The binder covers one face of a β-sheet, and the loops along its edge, in a PepSY domain-containing protein from Aliiroseovarius. Leucine, valine and threonine side chains make up the middle of this surface, with polar and charged residues around the rim.

Target sequence: MRSTTFCCVTFLTAAPAYAEGRKFECTSVEDGSVIKLWQDAEGRHGHLDTPILSKDAQVLHGLHDKNDDLAAETFLVVDDDTVLTFTIDFKKLTYDMNAKGVINDIDHGTCVELTG

Starting minibinder, 94 residues: SKVLVAALYIDENGNVVVKEGEYDKDMDLNELYKGELPYTTEEEVERVKKEAEKIVKEYESKGYDVLPNYQILEDDDGYYLVQITLFLILPKSQ

The two are predicted to dock like this:
Amino acid sequence: MRSTTFCCVTFLTAAPAYAEGRKFECTSVEDGSVIKLWQDAEGRHGHLDTPILSKDAQVLHGLHDKNDDLAAETFLVVDDDTVLTFTIDFKKLTYDMNAKGVINDIDHGTCVELTG
Amino acid sequence: SKVLVAALYIDENGNVVVKEGEYDKDMDLNELYKGELPYTTEEEVERVKKEAEKIVKEYESKGYDVLPNYQILEDDDGYYLVQITLFLILPKSQ
């Protein structure tokens, strides 16, 4: 009986199998905190993990250079009354993070892109 | 909570223009950034930053908390790429 009901429903998943997008690991110059980020293959959705926050993010494709290469990108988290931006500069491999609202914070540091 | 987005860009006459929208997690925010980001000089970047600061103060005077996001990059030819976005947070209560 263990498989009967589940077999009738079959393989139903709500999560489509998207190609994996870019992943980043960033380190705060202020305190060495590690921030992990990833985005989906379309580059519109992502995720941001800090020591105190783990949230889905919307990804804003910012500046493109003259060769149409992405030069900067922002992960945006809107959570209740807090807006957080995490902007990666791909030419310098640095970030600036700003949060305002219930949480107010400023941070910056360096990033590396993780290869899969 | 109600969050608005204001994208700033430079029109063909050199004026800083604001395009507002309500934040919606399902909207394509990239519609605010498509197209019209100018290459500018360092002098123009400083002018635009000063204009952005004035716009921030105007929104603050209306009761918004403002989170600016300044994306300003010098490209290989010494020209600048500029994208400035303001996230406007309206406090729920006092």
């Amino acid at each position: 009986m263990r498989s009967t009901t589940f077999c009738c429903v079959t393989f139903l998943t709500a999560a489509p199998a998207y190609a994996e997008g870019r992943k980043f690991e960033c380190t705060s110059v202020e305190d060495g905190s590690v921030i992990k980020l990833w985005q989906d293959a379309e580059g519109r959705h992502g995720h941001l993990d800090t020591p105190i926050l783990s949230k889905d993010a919307q990804v804003l494709h910012g500046l493109h250079d003259k060769n149409d290469d992405l030069a900067a990108e922002t992960f945006l988290v809107v959570d209740d009354d807090t807006v957080l931006t995490f902007t990666i500069d791909f030419k310098k491999l640095t970030y600036d993070m700003n949060a305002k609202g219930v949480i107010n914070d400023i941070d910056h540091g360096t990033c590396v892109e993780l290869t899969g | 909570s109600k969050v608005l987005v204001a994208a700033l860009y430079i029109d063909e006459n050199g004026n800083v223009v604001v395009k507002e929208g309500e934040y919606d997690k399902d909207m394509d925010l990239n519609e605010l950034y498509k197209g019209e980001l100018p290459y500018t000089t360092e002098e123009e970047v400083e002018r635009v930053k000063k204009e952005a600061e004035k716009i921030v103060k105007e929104y603050e005077s209306k009761g918004y908390d403002v989170l600016p996001n300044y994306q300003i990059l010098e490209d290989d030819d010494g020209y600048y790429l500029v994208q400035i976005t303001l996230f406007l947070i309206l406090p729920k209560s006092q």

Every complex described here is modeled, and every binding outcome is a prediction drawn from those models rather than a measurement.

At the start, the binder's third and fourth strands lie across target L63, L76, V83 and T87, while its second strand and first helix reach target Q58 and H61. Changes always refer to binder residues. Each design is built on and compared with the reference, the best design so far.

Here is what Y23→M/Q71→Y does to this binder: it lowers predicted affinity. Methionine gives up the tyrosine's hydrogen bond to target Q58 and its contact with target V78. On the third strand, Y71 trades a hydrogen bond with target T74 for one with target D89. Either change could be responsible, and neither is kept.

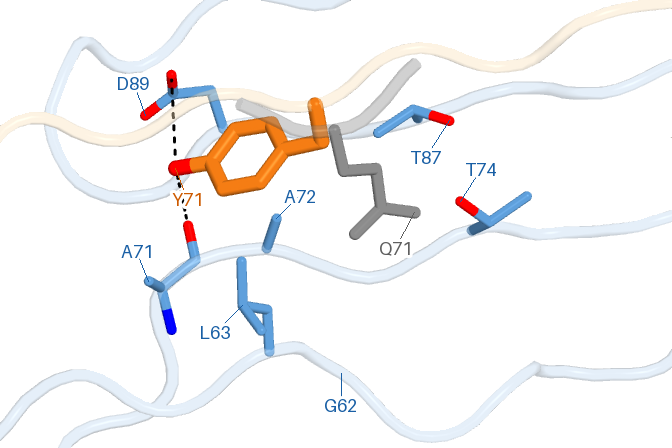
Q71→Y near target L63, T74 and D89, with the old side chain gray, the new one orange and target residues blue. The close-ups each come from a single predicted structure, whose polar contacts are dashed; some don't hold up in repeat predictions, and the text doesn't count them.

The L67→Q/D77→E pair compromises predicted affinity. Q67, on the third strand, stays against target V83, N98 and K100 and adds hydrogen bonds, while E77 preserves a loop's salt bridge to target K66. The new bonds may not repay the cost of stripping water from a polar amide.

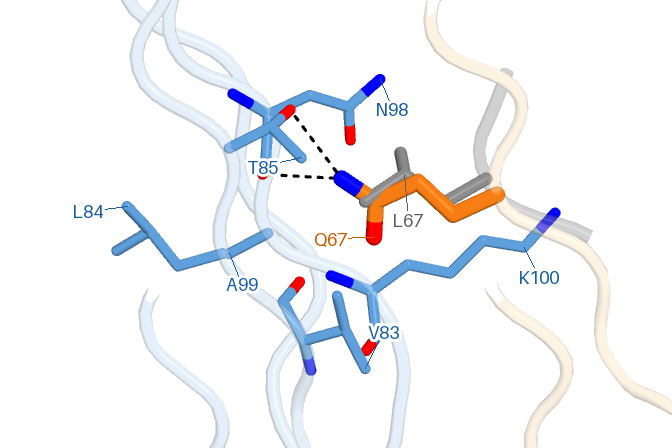
L67→Q beside target V83, T85, N98 and K100.

G21→V/D24→S yields a binder expected to grip more firmly than the reference. V21 makes no steady target contact, and position 24 only grazes target Q58 before and after. Valine may stabilize the second strand better than glycine, but the contacts do not explain the gain. This design becomes the reference.

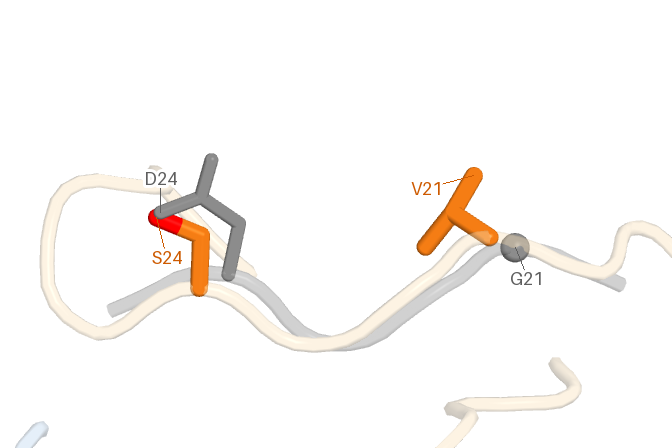
G21→V/D24→S, with no target residue close enough to draw.

Y23→V/L73→F makes predicted binding weaker. The short valine loses the hydrogen bond to target Q58 and most of the tyrosine's packing, and binder M27 also loses its backbone bond to that glutamine. On the third strand, F73 leaves target L63 and D65 for target A72 and D89. Either site could account for the decline.

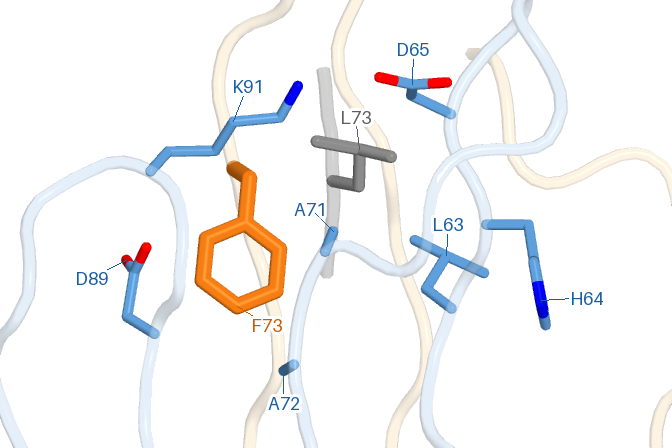
L73→F among target L63, D65, A71, A72 and D89.

The computed effect of L67→S/I89→V is lower affinity. Serine only brushes target V83, N98 and K100, where leucine rests snugly, and V89 on the fourth strand keeps target V83 but exchanges target K100 for D81. Shortening both side chains probably leaves this patch underfilled.

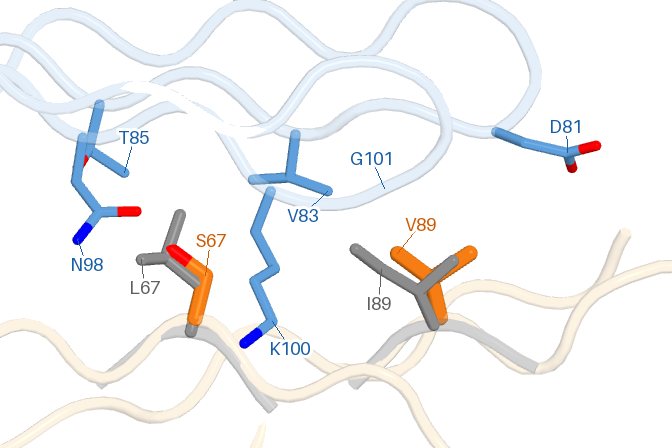
L67→S/I89→V near target D81, V83, N98 and K100.

The L67→F/E74→M pair severely compromises predicted affinity. F67 retains target V83 and K100 but loses target N98, and M74, on the same strand, gives up a glancing contact with target K91. A rigid ring may fit poorly at 67 despite being hydrophobic, though removing the glutamate could contribute.

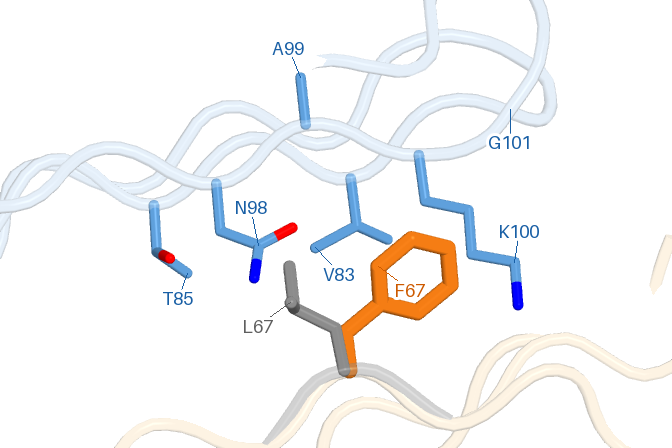
L67→F beside target V83, N98 and K100.

I10→V yields a binder predicted to hold the target about as firmly as the reference. Neither side chain at this first-strand position steadily touches the target, and the fold appears to tolerate one carbon fewer. The change is not kept.

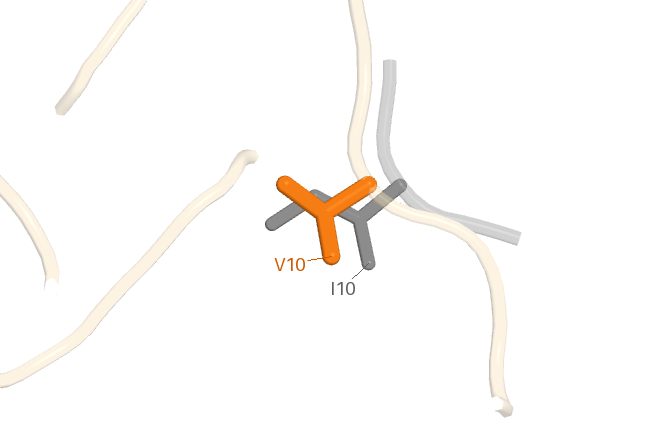
I10→V, with no target residue in drawing range.

F87→I makes little difference to modeled binding. On the fourth strand, isoleucine still covers target L76 and V83, though it no longer reaches target T85. This hydrophobic spot apparently does not require an aromatic ring. The reference retains F87.

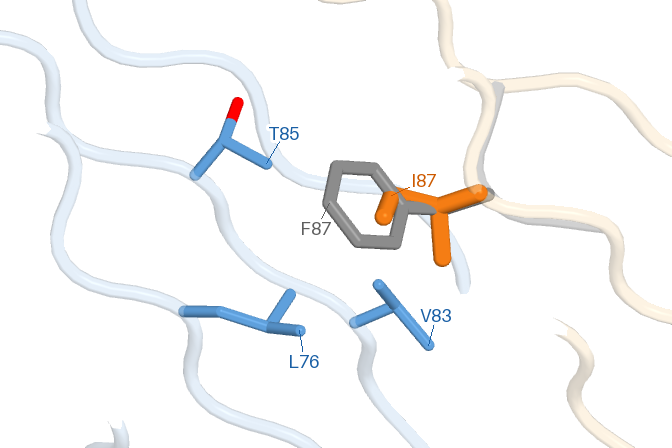
F87→I against target L76, V83 and T85.

With D26→L/D28→K, predicted affinity falls. L26 brings this binder loop against target Q58, L60 and L76, but K28 abandons the salt bridge to target R44, and binder M27 loses its backbone bond to target Q58. The added packing may be outweighed by these lost polar links, or by a positive charge near the arginine.

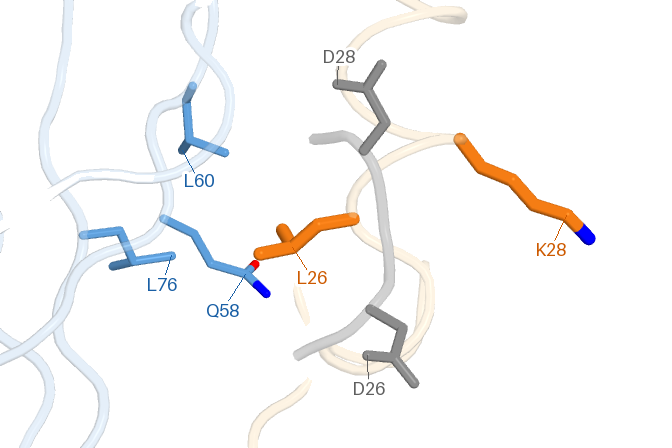
D26→L/D28→K near target Q58, L60 and L76, with the old binder laid onto the new pose.

The E36→A change boosts predicted affinity. Neither residue at this loop position has a lasting target contact, but nearby binder Y39 gains hydrogen bonds to the backbone of target D65 and K66. The benefit is presumably indirect, perhaps through how the loop settles. A36 joins the reference.

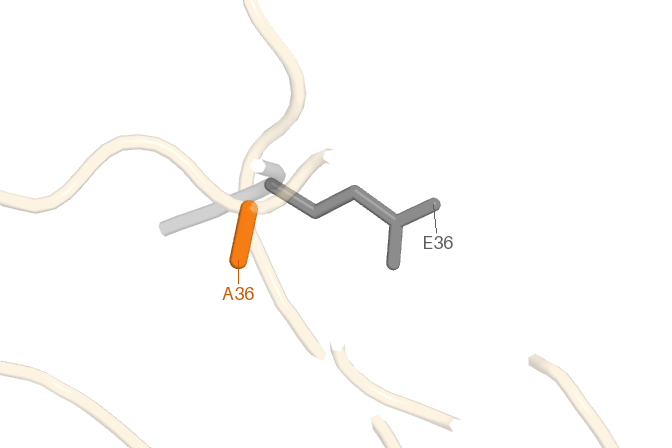
E36→A, with no target residue near enough to show.

L37→N/L81→G yields a firmer predicted grip than the reference. Loop position 37 stays clear of the target, and glycine on the fourth strand surrenders most of the leucine's packing against target L63 and D65. However, binder L73 and Y79 now meet target D65, and Y79 bonds to the backbone of target H64. Removing bulk may let these neighbors close in, although neither change is tested alone. Both are carried forward.

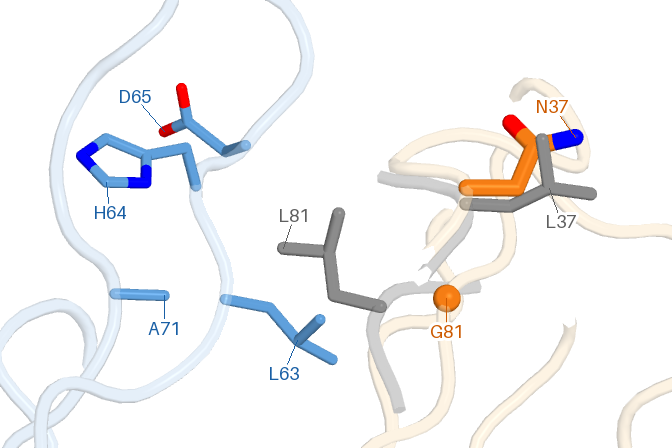
L37→N/L81→G with target L63, H64, D65 and A71.

Q83→L makes computed binding weaker. Leucine preserves this fourth-strand position's packing against target G62 and L63, but cannot reproduce glutamine's hydrogen bond to the backbone of target H61. Because the change comes alone, that missing bond is the likeliest cause.

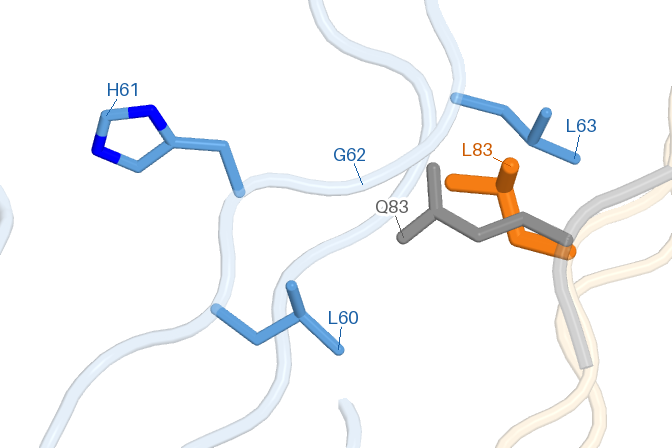
Q83→L alongside target H61, G62 and L63.

As for D65→Y, it leaves predicted affinity about unchanged. This third-strand binder residue already leans on target K100, and the ring extends the contact to target G101. The extra coverage seems to add little, and the aspartate stays.

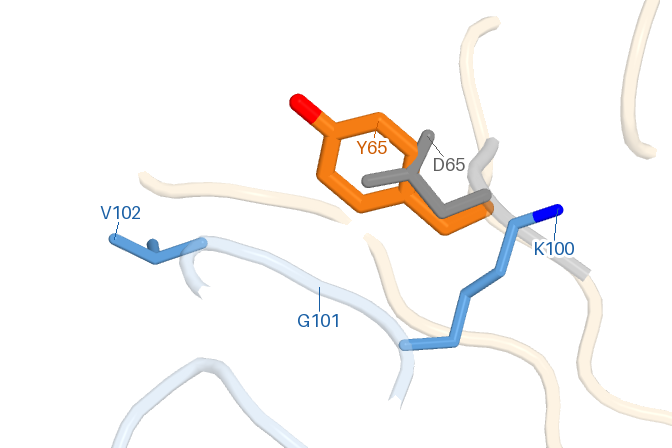
Binder D65→Y near target K100, G101 and V102.

The L67→Y/P91→Y pair sharply reduces predicted affinity. Y67 keeps the leucine's partners and adds a hydrogen bond to target T85, while loop residue Y91 newly reaches target D81. Elsewhere, binder V3 loses target V83, binder I89 loses target K100, and binder Q83 loses its bond to target H61. The added bulk may push these neighbors out of place.

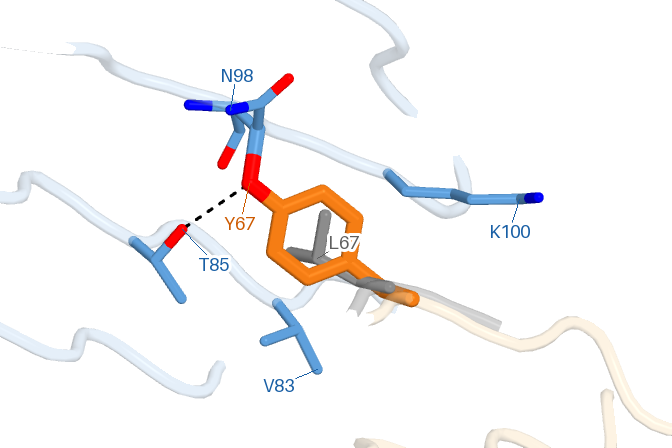
L67→Y among target V83, T85, N98 and K100.

L67→E/Q83→T yields a binder expected to grip far less firmly than the reference. E67 bonds to target T85 but leaves target V83, and the shorter T83 loses the backbone bond to target H61 along with most of its packing. A charge in a partly hydrophobic site plausibly compounds the loss of that bond.

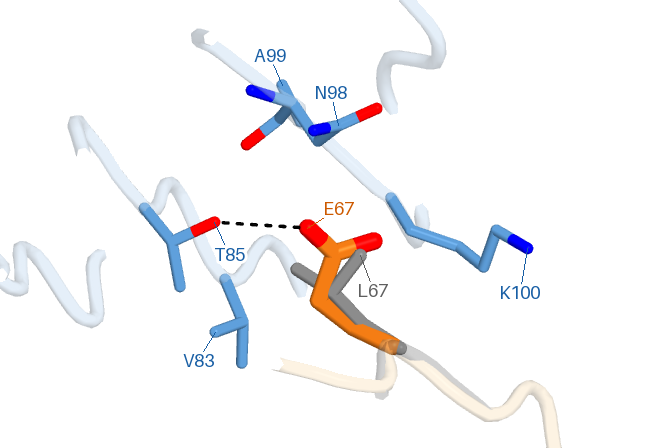
L67→E near target V83, T85, N98 and K100.

K25→N/L90→H makes predicted binding essentially no different. Loop position 25 and binder Y23 both lose hydrogen bonds to target Q58, but the backbone of binder L29 picks one up, perhaps compensating. Position 90, on the fourth strand, stays off the target. Neither change is adopted.

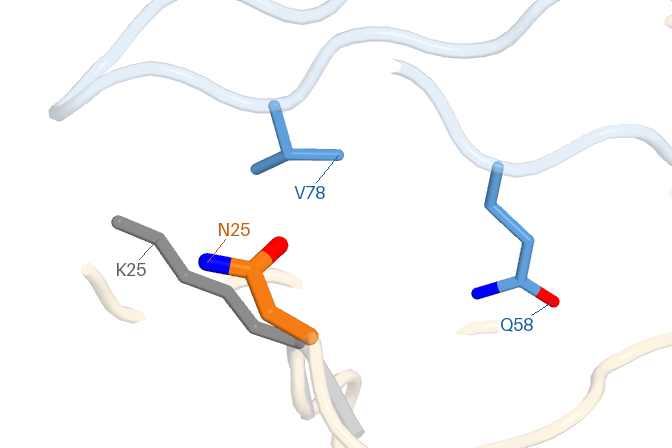
K25→N beside target Q58 and V78.

With L90→G/K92→Y, computed affinity stays about level. G90, like the leucine, has no steady target contact, and loop residue Y92 rests on target D81, which the lysine only skims. This peripheral contact appears to offer little, and the reference stands.

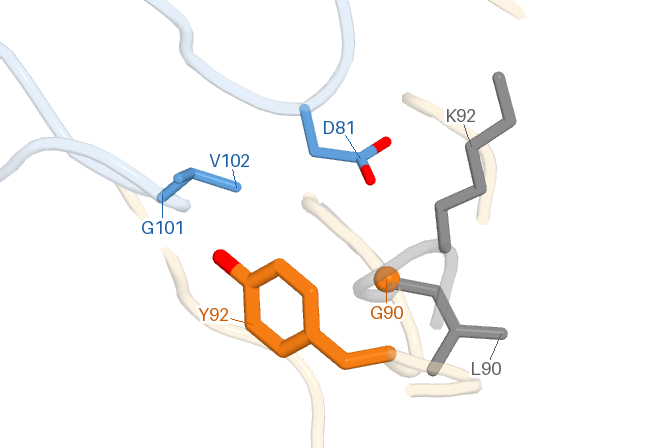
L90→G/K92→Y near target D81, G101 and V102, with the old binder overlaid on the new pose.

The N69→D change spares predicted affinity without improving it. This third-strand side chain switches its hydrogen bond from target T87 to target T74, apparently an even trade between threonine hydroxyls. N69 is retained.

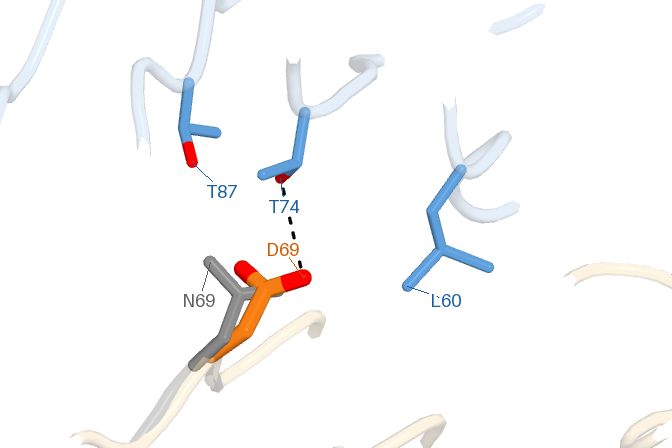
N69→D with target L60, T74 and T87.

The best design overall carries G21→V/D24→S/E36→A/L37→N/L81→G. It is predicted to bind far better than the starting binder, and its interface is modeled with confidence.

Final sequence: SKVLVAALYIDENGNVVVKEVEYSKDMDLNELYKGANPYTTEEEVERVKKEAEKIVKEYESKGYDVLPNYQILEDDDGYYGVQITLFLILPKSQ

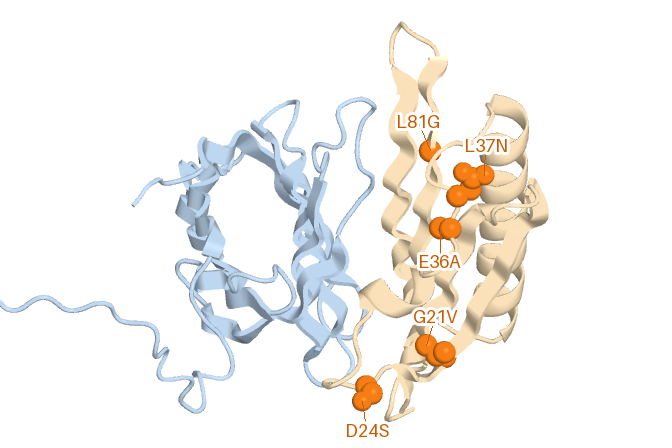
The whole final complex, with the target pale blue, the binder pale orange and side chains that differ from the start as orange spheres.

The predictions favor a binder that covers target V83 and its surroundings with well-fitted hydrophobic side chains at binder positions 67, 87 and 89. Leucine is the safest choice at 67: every design with a smaller, polar, charged or aromatic replacement fares worse, although each also carries a second change. Position 87 accepts phenylalanine or isoleucine. At binder position 83, the models favor a glutamine that can reach the backbone of target H61, while 69 takes asparagine or aspartate.

Around the rim, paired changes more tentatively support keeping binder Y23 at target Q58, binder D28 at target R44 and binder L73 at target L63, with a small residue at 81 that may let binder Y79 approach the target's H64–K66 loop. The predictions discourage adding bulk or polar groups merely to collect contacts. The computed gains here come from changes that make no new target contact themselves, and probably help the rest of the binder seat against the sheet.